# Recognition of a DUF4864 domain-containing protein by a minibinder

The target was a DUF4864 domain-containing protein. Its binding site combined a helical stretch, an adjoining loop and several strands, offering nonpolar patches among acidic and basic side chains.

Target sequence: MSEREYPVADLPTPRETYSPGDAVSLQLDALETNDDPFENAGIMTAYNFASPANRRSTGPLDRFIAMVQSPQYRPMIDFEEAVRGPVERDENYAEQRVTVTGPDGRTTTYEFGLSVQSVGEFRGCWQTDRVVVV

Starting minibinder, 65 residues: MSLEEKFEEAFEDALEVLEKYGADLAALFIKNRFYRDPEKRERAKEFFKEKGDPETIDFIFDRYR

Here is the predicted structure of the unmutated complex.
Amino acid sequence: MSEREYPVADLPTPRETYSPGDAVSLQLDALETNDDPFENAGIMTAYNFASPANRRSTGPLDRFIAMVQSPQYRPMIDFEEAVRGPVERDENYAEQRVTVTGPDGRTTTYEFGLSVQSVGEFRGCWQTDRVVVV
Amino acid sequence: MSLEEKFEEAFEDALEVLEKYGADLAALFIKNRFYRDPEKRERAKEFFKEKGDPETIDFIFDRYR
Repeated sequence: MSEREYPVADLPTPRETYSPGDAVSLQLDALETNDDPFENAGIMTAYNFASPANRRSTGPLDRFIAMVQSPQYRPMIDFEEAVRGPVERDENYAEQRVTVTGPDGRTTTYEFGLSVQSVGEFRGCWQTDRVVVV
Repeated sequence: MSLEEKFEEAFEDALEVLEKYGADLAALFIKNRFYRDPEKRERAKEFFKEKGDPETIDFIFDRYR
């Protein structure tokens, strides 16, 4: 485990100009081609968008990678298709459902839960607090 | 897929996570699998206990309630 694991360098990170939908789309785009530009870059991009609250249970990076590679989240890696639902926003909280068709053709619906950060490096940015199965 | 088939799939997935990565990550997996449906979560716990070690199943379901 590297002390430099957050944010992972040279990959997308939260920005104040991104909407909650943008934050989800950037993660999905990265996961769709997970090993571009390097091994697990997609998962590491998702880690950059994971909030401090999320990372307290899912981090550090090696553990986060293991979780996404588990059967529950594996469909998002190199997925064939992702269909995004509407963003449901309430002030500084948002949710978005995404139905993913994995490489094996199975579909799974996830719900991304996001919040605007009030402190820290990415204050004012949307980050992912959780990704749950619906 | 029937509810029983969904529970069987979840059980097999949880066992894989437990064996490869340990009980703590398996617990987080279960939290996120049944996040929106507490009633289904309790029924899944009962189903799992029929098949696996009750103490391990209690840990996995109760760690991240």

All structures and mutational effects described here came from computation, and none was measured in the laboratory.

In the starting model, the binder's first helix lay against target P71 and paired acidic residues with target R74 and R106. Its second helix ran from the target's helical surface around A66, past Q72, to the strand bearing V132 and V133. The binder loop that followed reached target R130, E95 and E111. This design served as the current lead until a mutant outranked it.

## R36N

The R36N mutant ranked lower than the starting design. Arginine in this binder loop had formed salt bridges with target E95 and E111, whereas the asparagine mutant could not be placed reliably on the target. A short, neutral amide was probably a poor substitute beside those carboxylates.

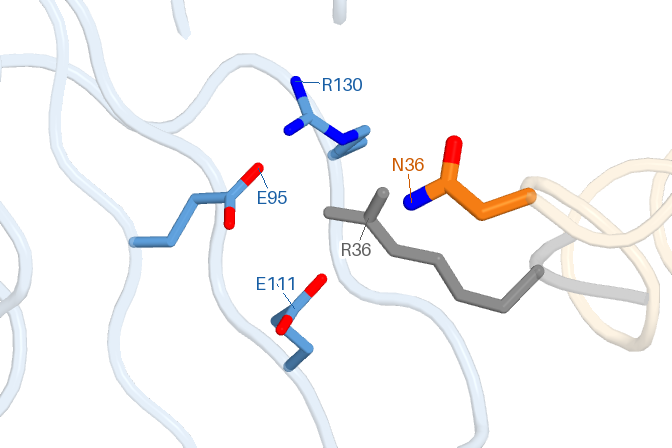
R36N near target E95, E111 and R130, with the old side chain in gray, the new one in orange and target residues in blue. Each close-up shows one of several predicted models, with close polar atoms joined by dashes; the text counts only contacts that most of the models share.

## V17F

V17F, in the binder's first helix, was predicted to bind worse. Valine had only grazed target S70 and P71, and the mutant's binding geometry was uncertain. The phenyl ring may have been too bulky for the space beside this target loop.

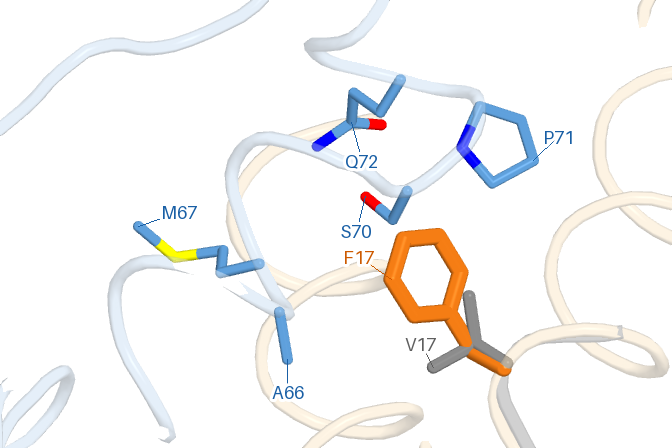
V17F superposed on the earlier design's pose, with target A66, M67, S70, P71 and Q72.

## Y21I

With Y21I, the modelled interface deteriorated sharply. Tyrosine in the first helix had rested against target A66, and no dependable arrangement emerged with isoleucine. The shorter, branched side chain presumably could not cover the small alanine as a flat ring could.

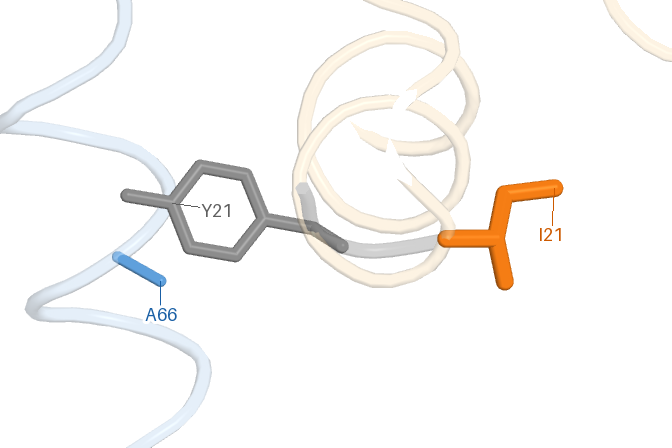
Y21I overlaid on the earlier design's pose, beside target A66.

## R36K

R36K came out about level with the starting design and was not adopted. Lysine kept the salt bridge to target E111, lost that to E95 and leaned on V132, while remaining near the like-charged R97. Set beside the asparagine result, this suggested that a positive charge on a long side chain mattered more than arginine's particular shape.

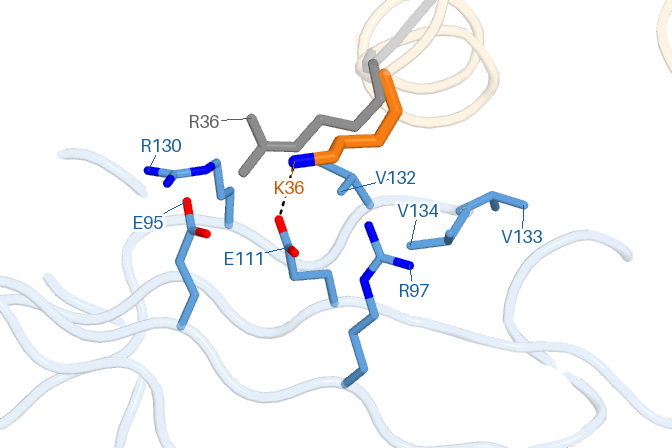
R36K among target E95, R97, E111, R130 and V132 to V134.

## R36P

Proline at the same loop position, R36P, came out behind in the prediction. It removed the charge that had paired with target E95 and E111, and the binder's placement became doubtful. Proline also restricts the backbone, although the missing charge could have been explanation enough.

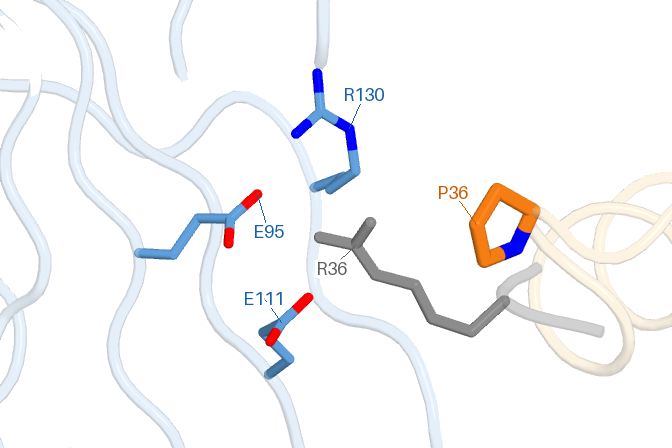
R36P with target E95, E111 and R130.

## K31R

The K31R mutant ranked higher and became the current lead. Lysine in the second helix had made no lasting contact with the target, and arginine merely brushed target R130. So light a touch between like charges did not explain the gain.

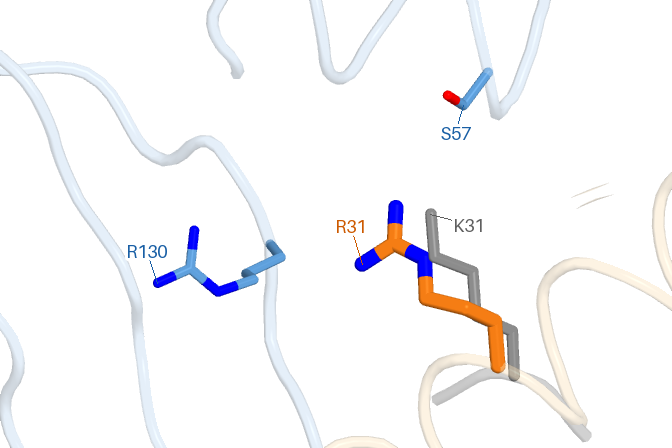
K31R with target S57 and R130.

## E9Y+Y21I

The double mutant E9Y+Y21I fell far behind the current lead. These first-helix mutations removed the glutamate paired with target R106 and the ring lying on target A66, leaving no trustworthy model of the complex. Y21I had been very damaging alone and may have accounted for the loss; the effect of E9Y could not be separated.

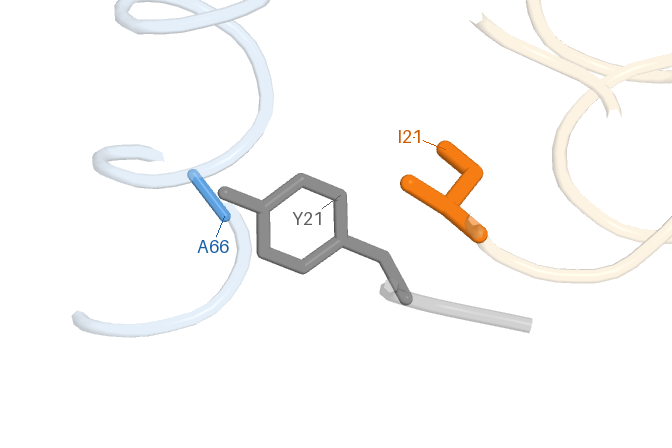
Y21I from the double mutant, superposed on the earlier design's pose beside target A66.

## V17T+Y64R

V17T+Y64R improved the modelled interface, and both mutations joined K31R in the current lead. Threonine in the first helix lightly touched target S70 and P71, where valine in the preceding lead had skimmed only S70. Near the binder's C terminus, arginine gave up tyrosine's faint contact with target S57.

Elsewhere, binder D13 gained a salt bridge to target R106, while binder Y21 and L25 gained packing against target S70 and A66, respectively. The helices may have settled more snugly, but neither mutation could be credited alone. Unlike phenylalanine, threonine preserved roughly the size of valine.

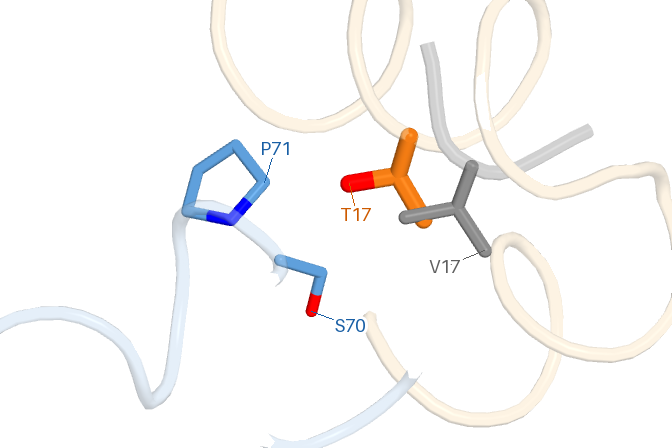
V17T beside target S70 and P71.

## R36G

R36G was predicted to bind worse than the current lead. Arginine had bridged to target E95 and E111, while glycine made no persistent contact. Relief from the nearby positive charges of target R97 and R130 apparently did not repay the lost attraction, in keeping with the other uncharged replacements in this loop position.

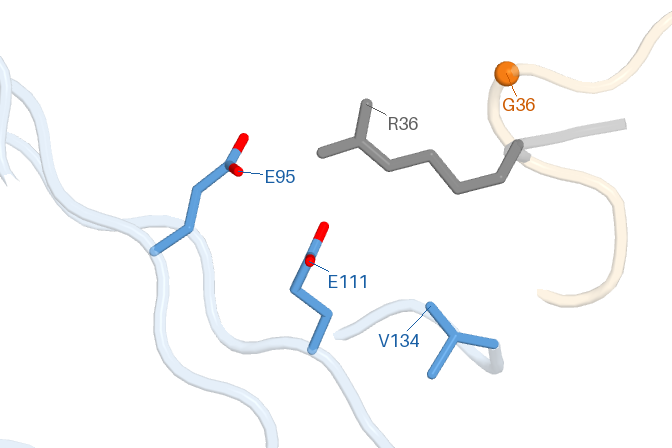
R36G with target E95, E111 and V134.

## E16F

The E16F mutant ranked far lower. Glutamate in the first helix had lain against target P71 and formed a salt bridge with R74, but phenylalanine held on to neither. The recently gained contacts of binder D13, Y21 and L25 with target R106, S70 and A66 also disappeared, suggesting that this glutamate helped to position the binder as a whole.

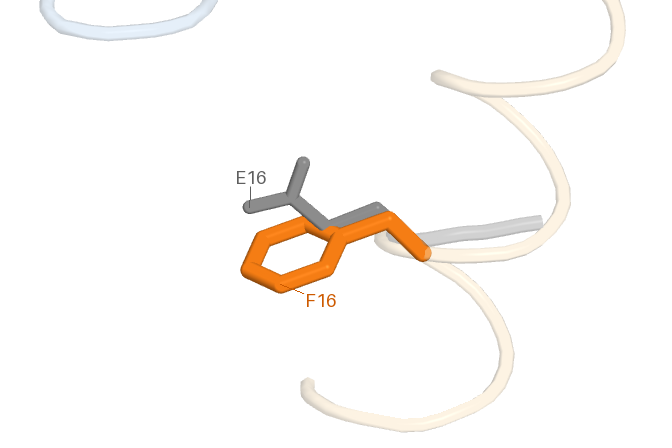
E16F with the old binder superposed on the new pose and no target residue near enough to draw.

## R41Q

R41Q, in the binder's third helix, came out far behind. Arginine had shown no sustained contact with the target, yet the mutant lacked a well-defined binding mode. Interface contacts did not explain the loss, though a role in the binder's own fold or charge balance was possible.

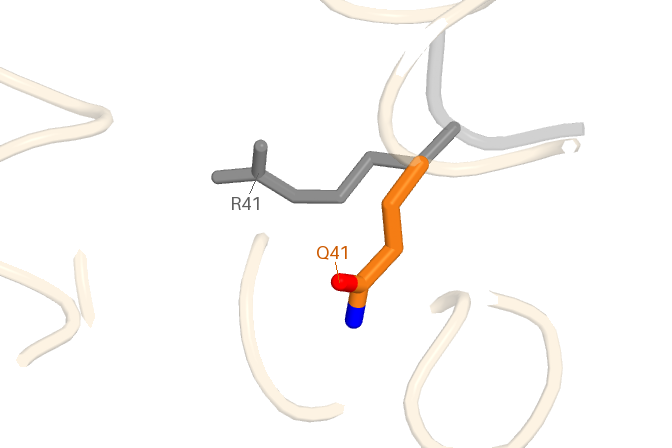
R41Q, with no target residue close enough to be shown.

## D24E+R36N

Combining D24E+R36N made the modelled interface deteriorate severely. In the current lead, D24 in the second helix had only glanced off target R63, while binder R36 paired with target E95 and E111. The mutant could not be positioned with any certainty. Loss of the arginine probably contributed again, but the effect of lengthening the aspartate was not isolated.

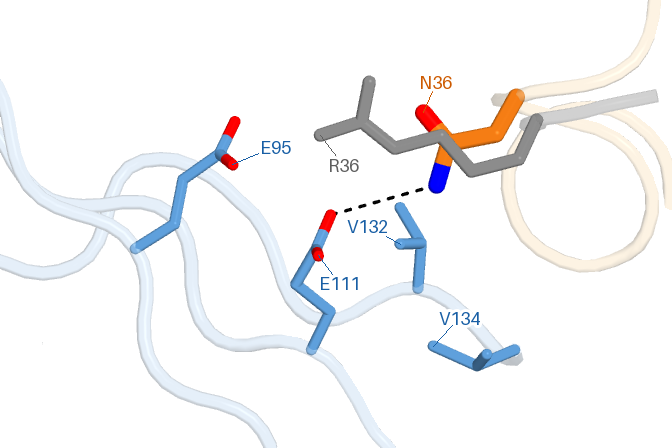
R36N from the double mutant, with target E95, E111, V132 and V134.

## F29M

F29M was predicted to bind far better and was carried into the current lead. Like phenylalanine, methionine in the second helix nestled against target Q72 and kept a backbone hydrogen bond to it. The new feature was a hydrogen bond from binder R33, one helical turn away, to the same glutamine. A slimmer, flexible side chain may have fitted the target loop more closely while remaining nonpolar.

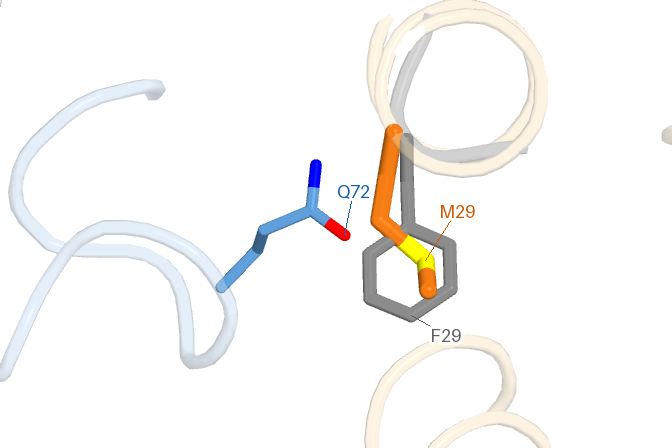
F29M against target Q72.

## N32E

With N32E, the design ranked far below the current lead. This second-helix asparagine had hydrogen-bonded to target Y73, rested on V132 and joined V133 through a hydrogen bond between the backbones. The glutamate mutant had no credible bound arrangement. Longer, charged and lacking a side-chain hydrogen-bond donor, glutamate probably did not suit such a close approach to the strand.

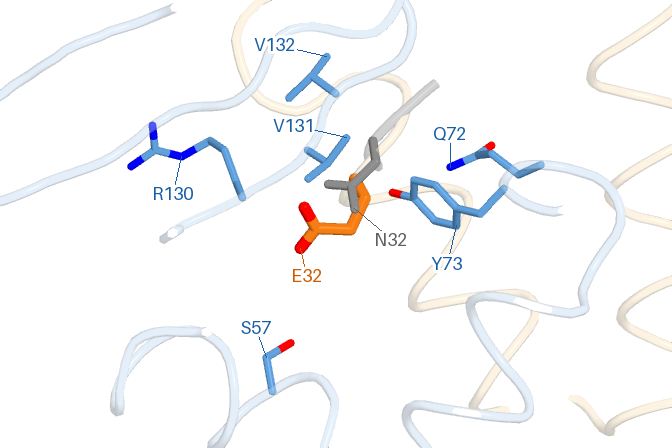
N32E amid target S57, Q72, Y73 and R130 to V132.

## M29Q

The prediction put M29Q far behind. Glutamine retained the packing and backbone hydrogen bond with target Q72 and even added a hydrogen bond to S70, so the contacts alone did not account for the decline. Because glutamine resembles methionine in length, the cost of withdrawing a polar amide from water was a plausible cause.

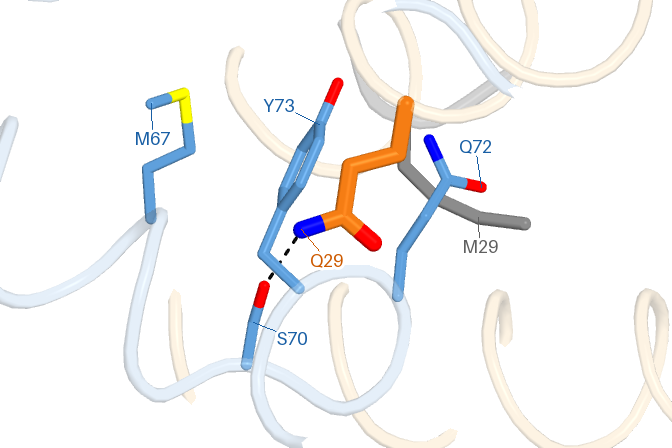
M29Q with target M67, S70, Q72 and Y73.

## L25P

L25P was predicted to bind much worse. Leucine in the second helix had covered target R63, A66 and M67, and with proline the binder's position was unresolved. Proline offers less nonpolar reach and cannot donate a helical backbone hydrogen bond, so it may have disturbed both packing and helix.

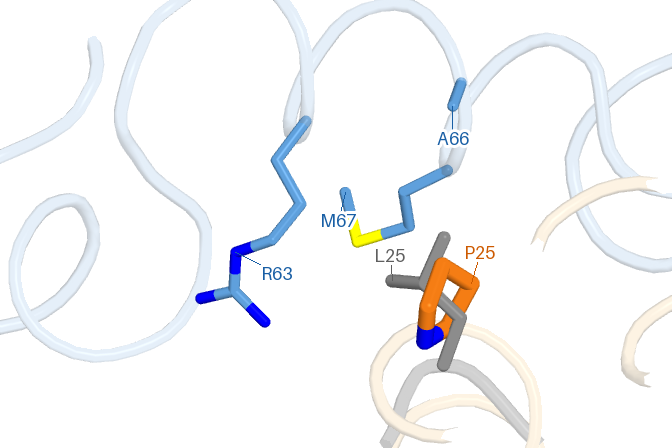
L25P facing target R63, A66 and M67.

## L25A

Alanine at the same position, L25A, also ranked lower, though less severely. Its methyl group maintained none of leucine's contacts with target R63, A66 and M67. Since alanine suits helices well, the loss pointed to the value of leucine's packing, with proline's larger penalty perhaps reflecting added backbone strain.

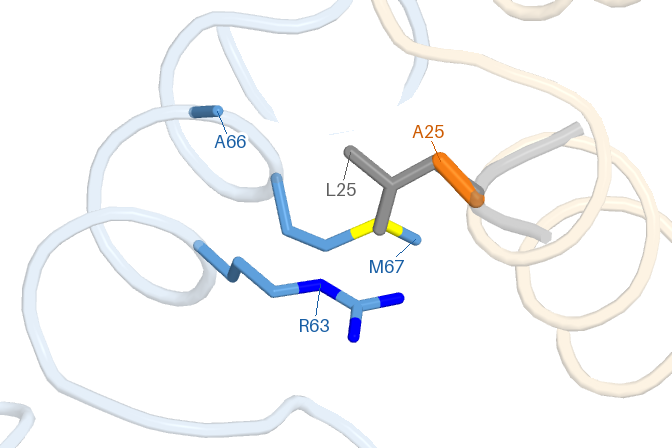
L25A opposite target R63, A66 and M67.

## E16R

The modelled interface deteriorated with the charge reversal E16R. The salt bridge from the first helix to target R74 was lost, and packing on P71 dwindled to a light touch. Together with the larger loss from phenylalanine, this suggested that the position called for an acidic partner for R74.

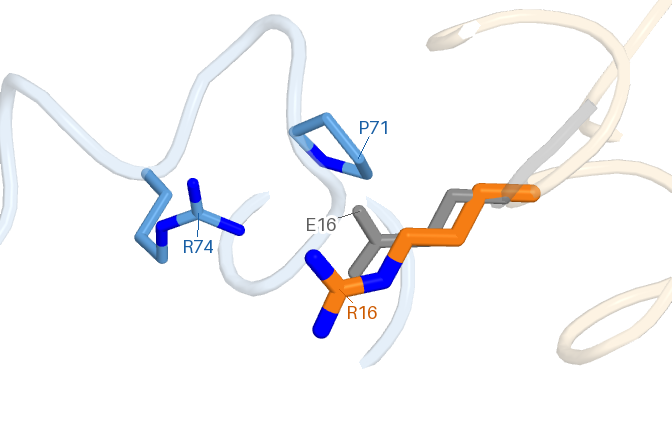
E16R near target P71 and R74.

## The final design: V17T+F29M+K31R+Y64R

The best design carried V17T+F29M+K31R+Y64R. It ranked far higher than the starting minibinder, and its interface was predicted with confidence.

Final sequence: MSLEEKFEEAFEDALETLEKYGADLAALMIRNRFYRDPEKRERAKEFFKEKGDPETIDFIFDRRR

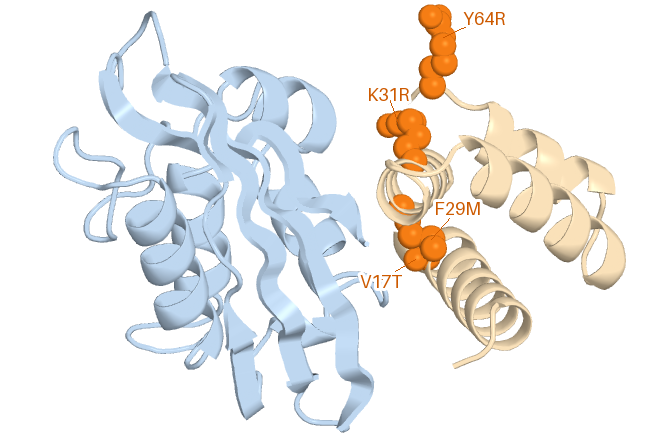
The final complex, with the target in pale blue, the binder in pale orange and side chains that differ from the start as orange spheres.

## What the predictions favored

Along the first helix, the predictions favored acidic residues facing the target's arginines: binder E16 against R74, and E9 and D13 against R106. Only E16 was tested alone, and neither an aromatic nor a basic residue replaced it well. Binder Y21 was preferred to isoleucine over target A66, while position 17 accommodated small residues such as valine or threonine.

The second helix called for leucine at 25, covering target R63, A66 and M67, and flexible, nonpolar methionine at 29, against target Q72. Binder N32 supplied a compact, neutral hydrogen-bonding group by target Y73. In the following loop, position 36 needed a long positive side chain, arginine or lysine, near target E95 and E111. Binder L28, R33 and Y35 also contacted the target but were never varied.

The predictions argued against bulk at 17, alanine or proline at 25, a polar amide at 29, glutamate at 32 and loss of charge at 36. They also favored arginine at binder positions 31 and 41, even though these made little or no contact with the target.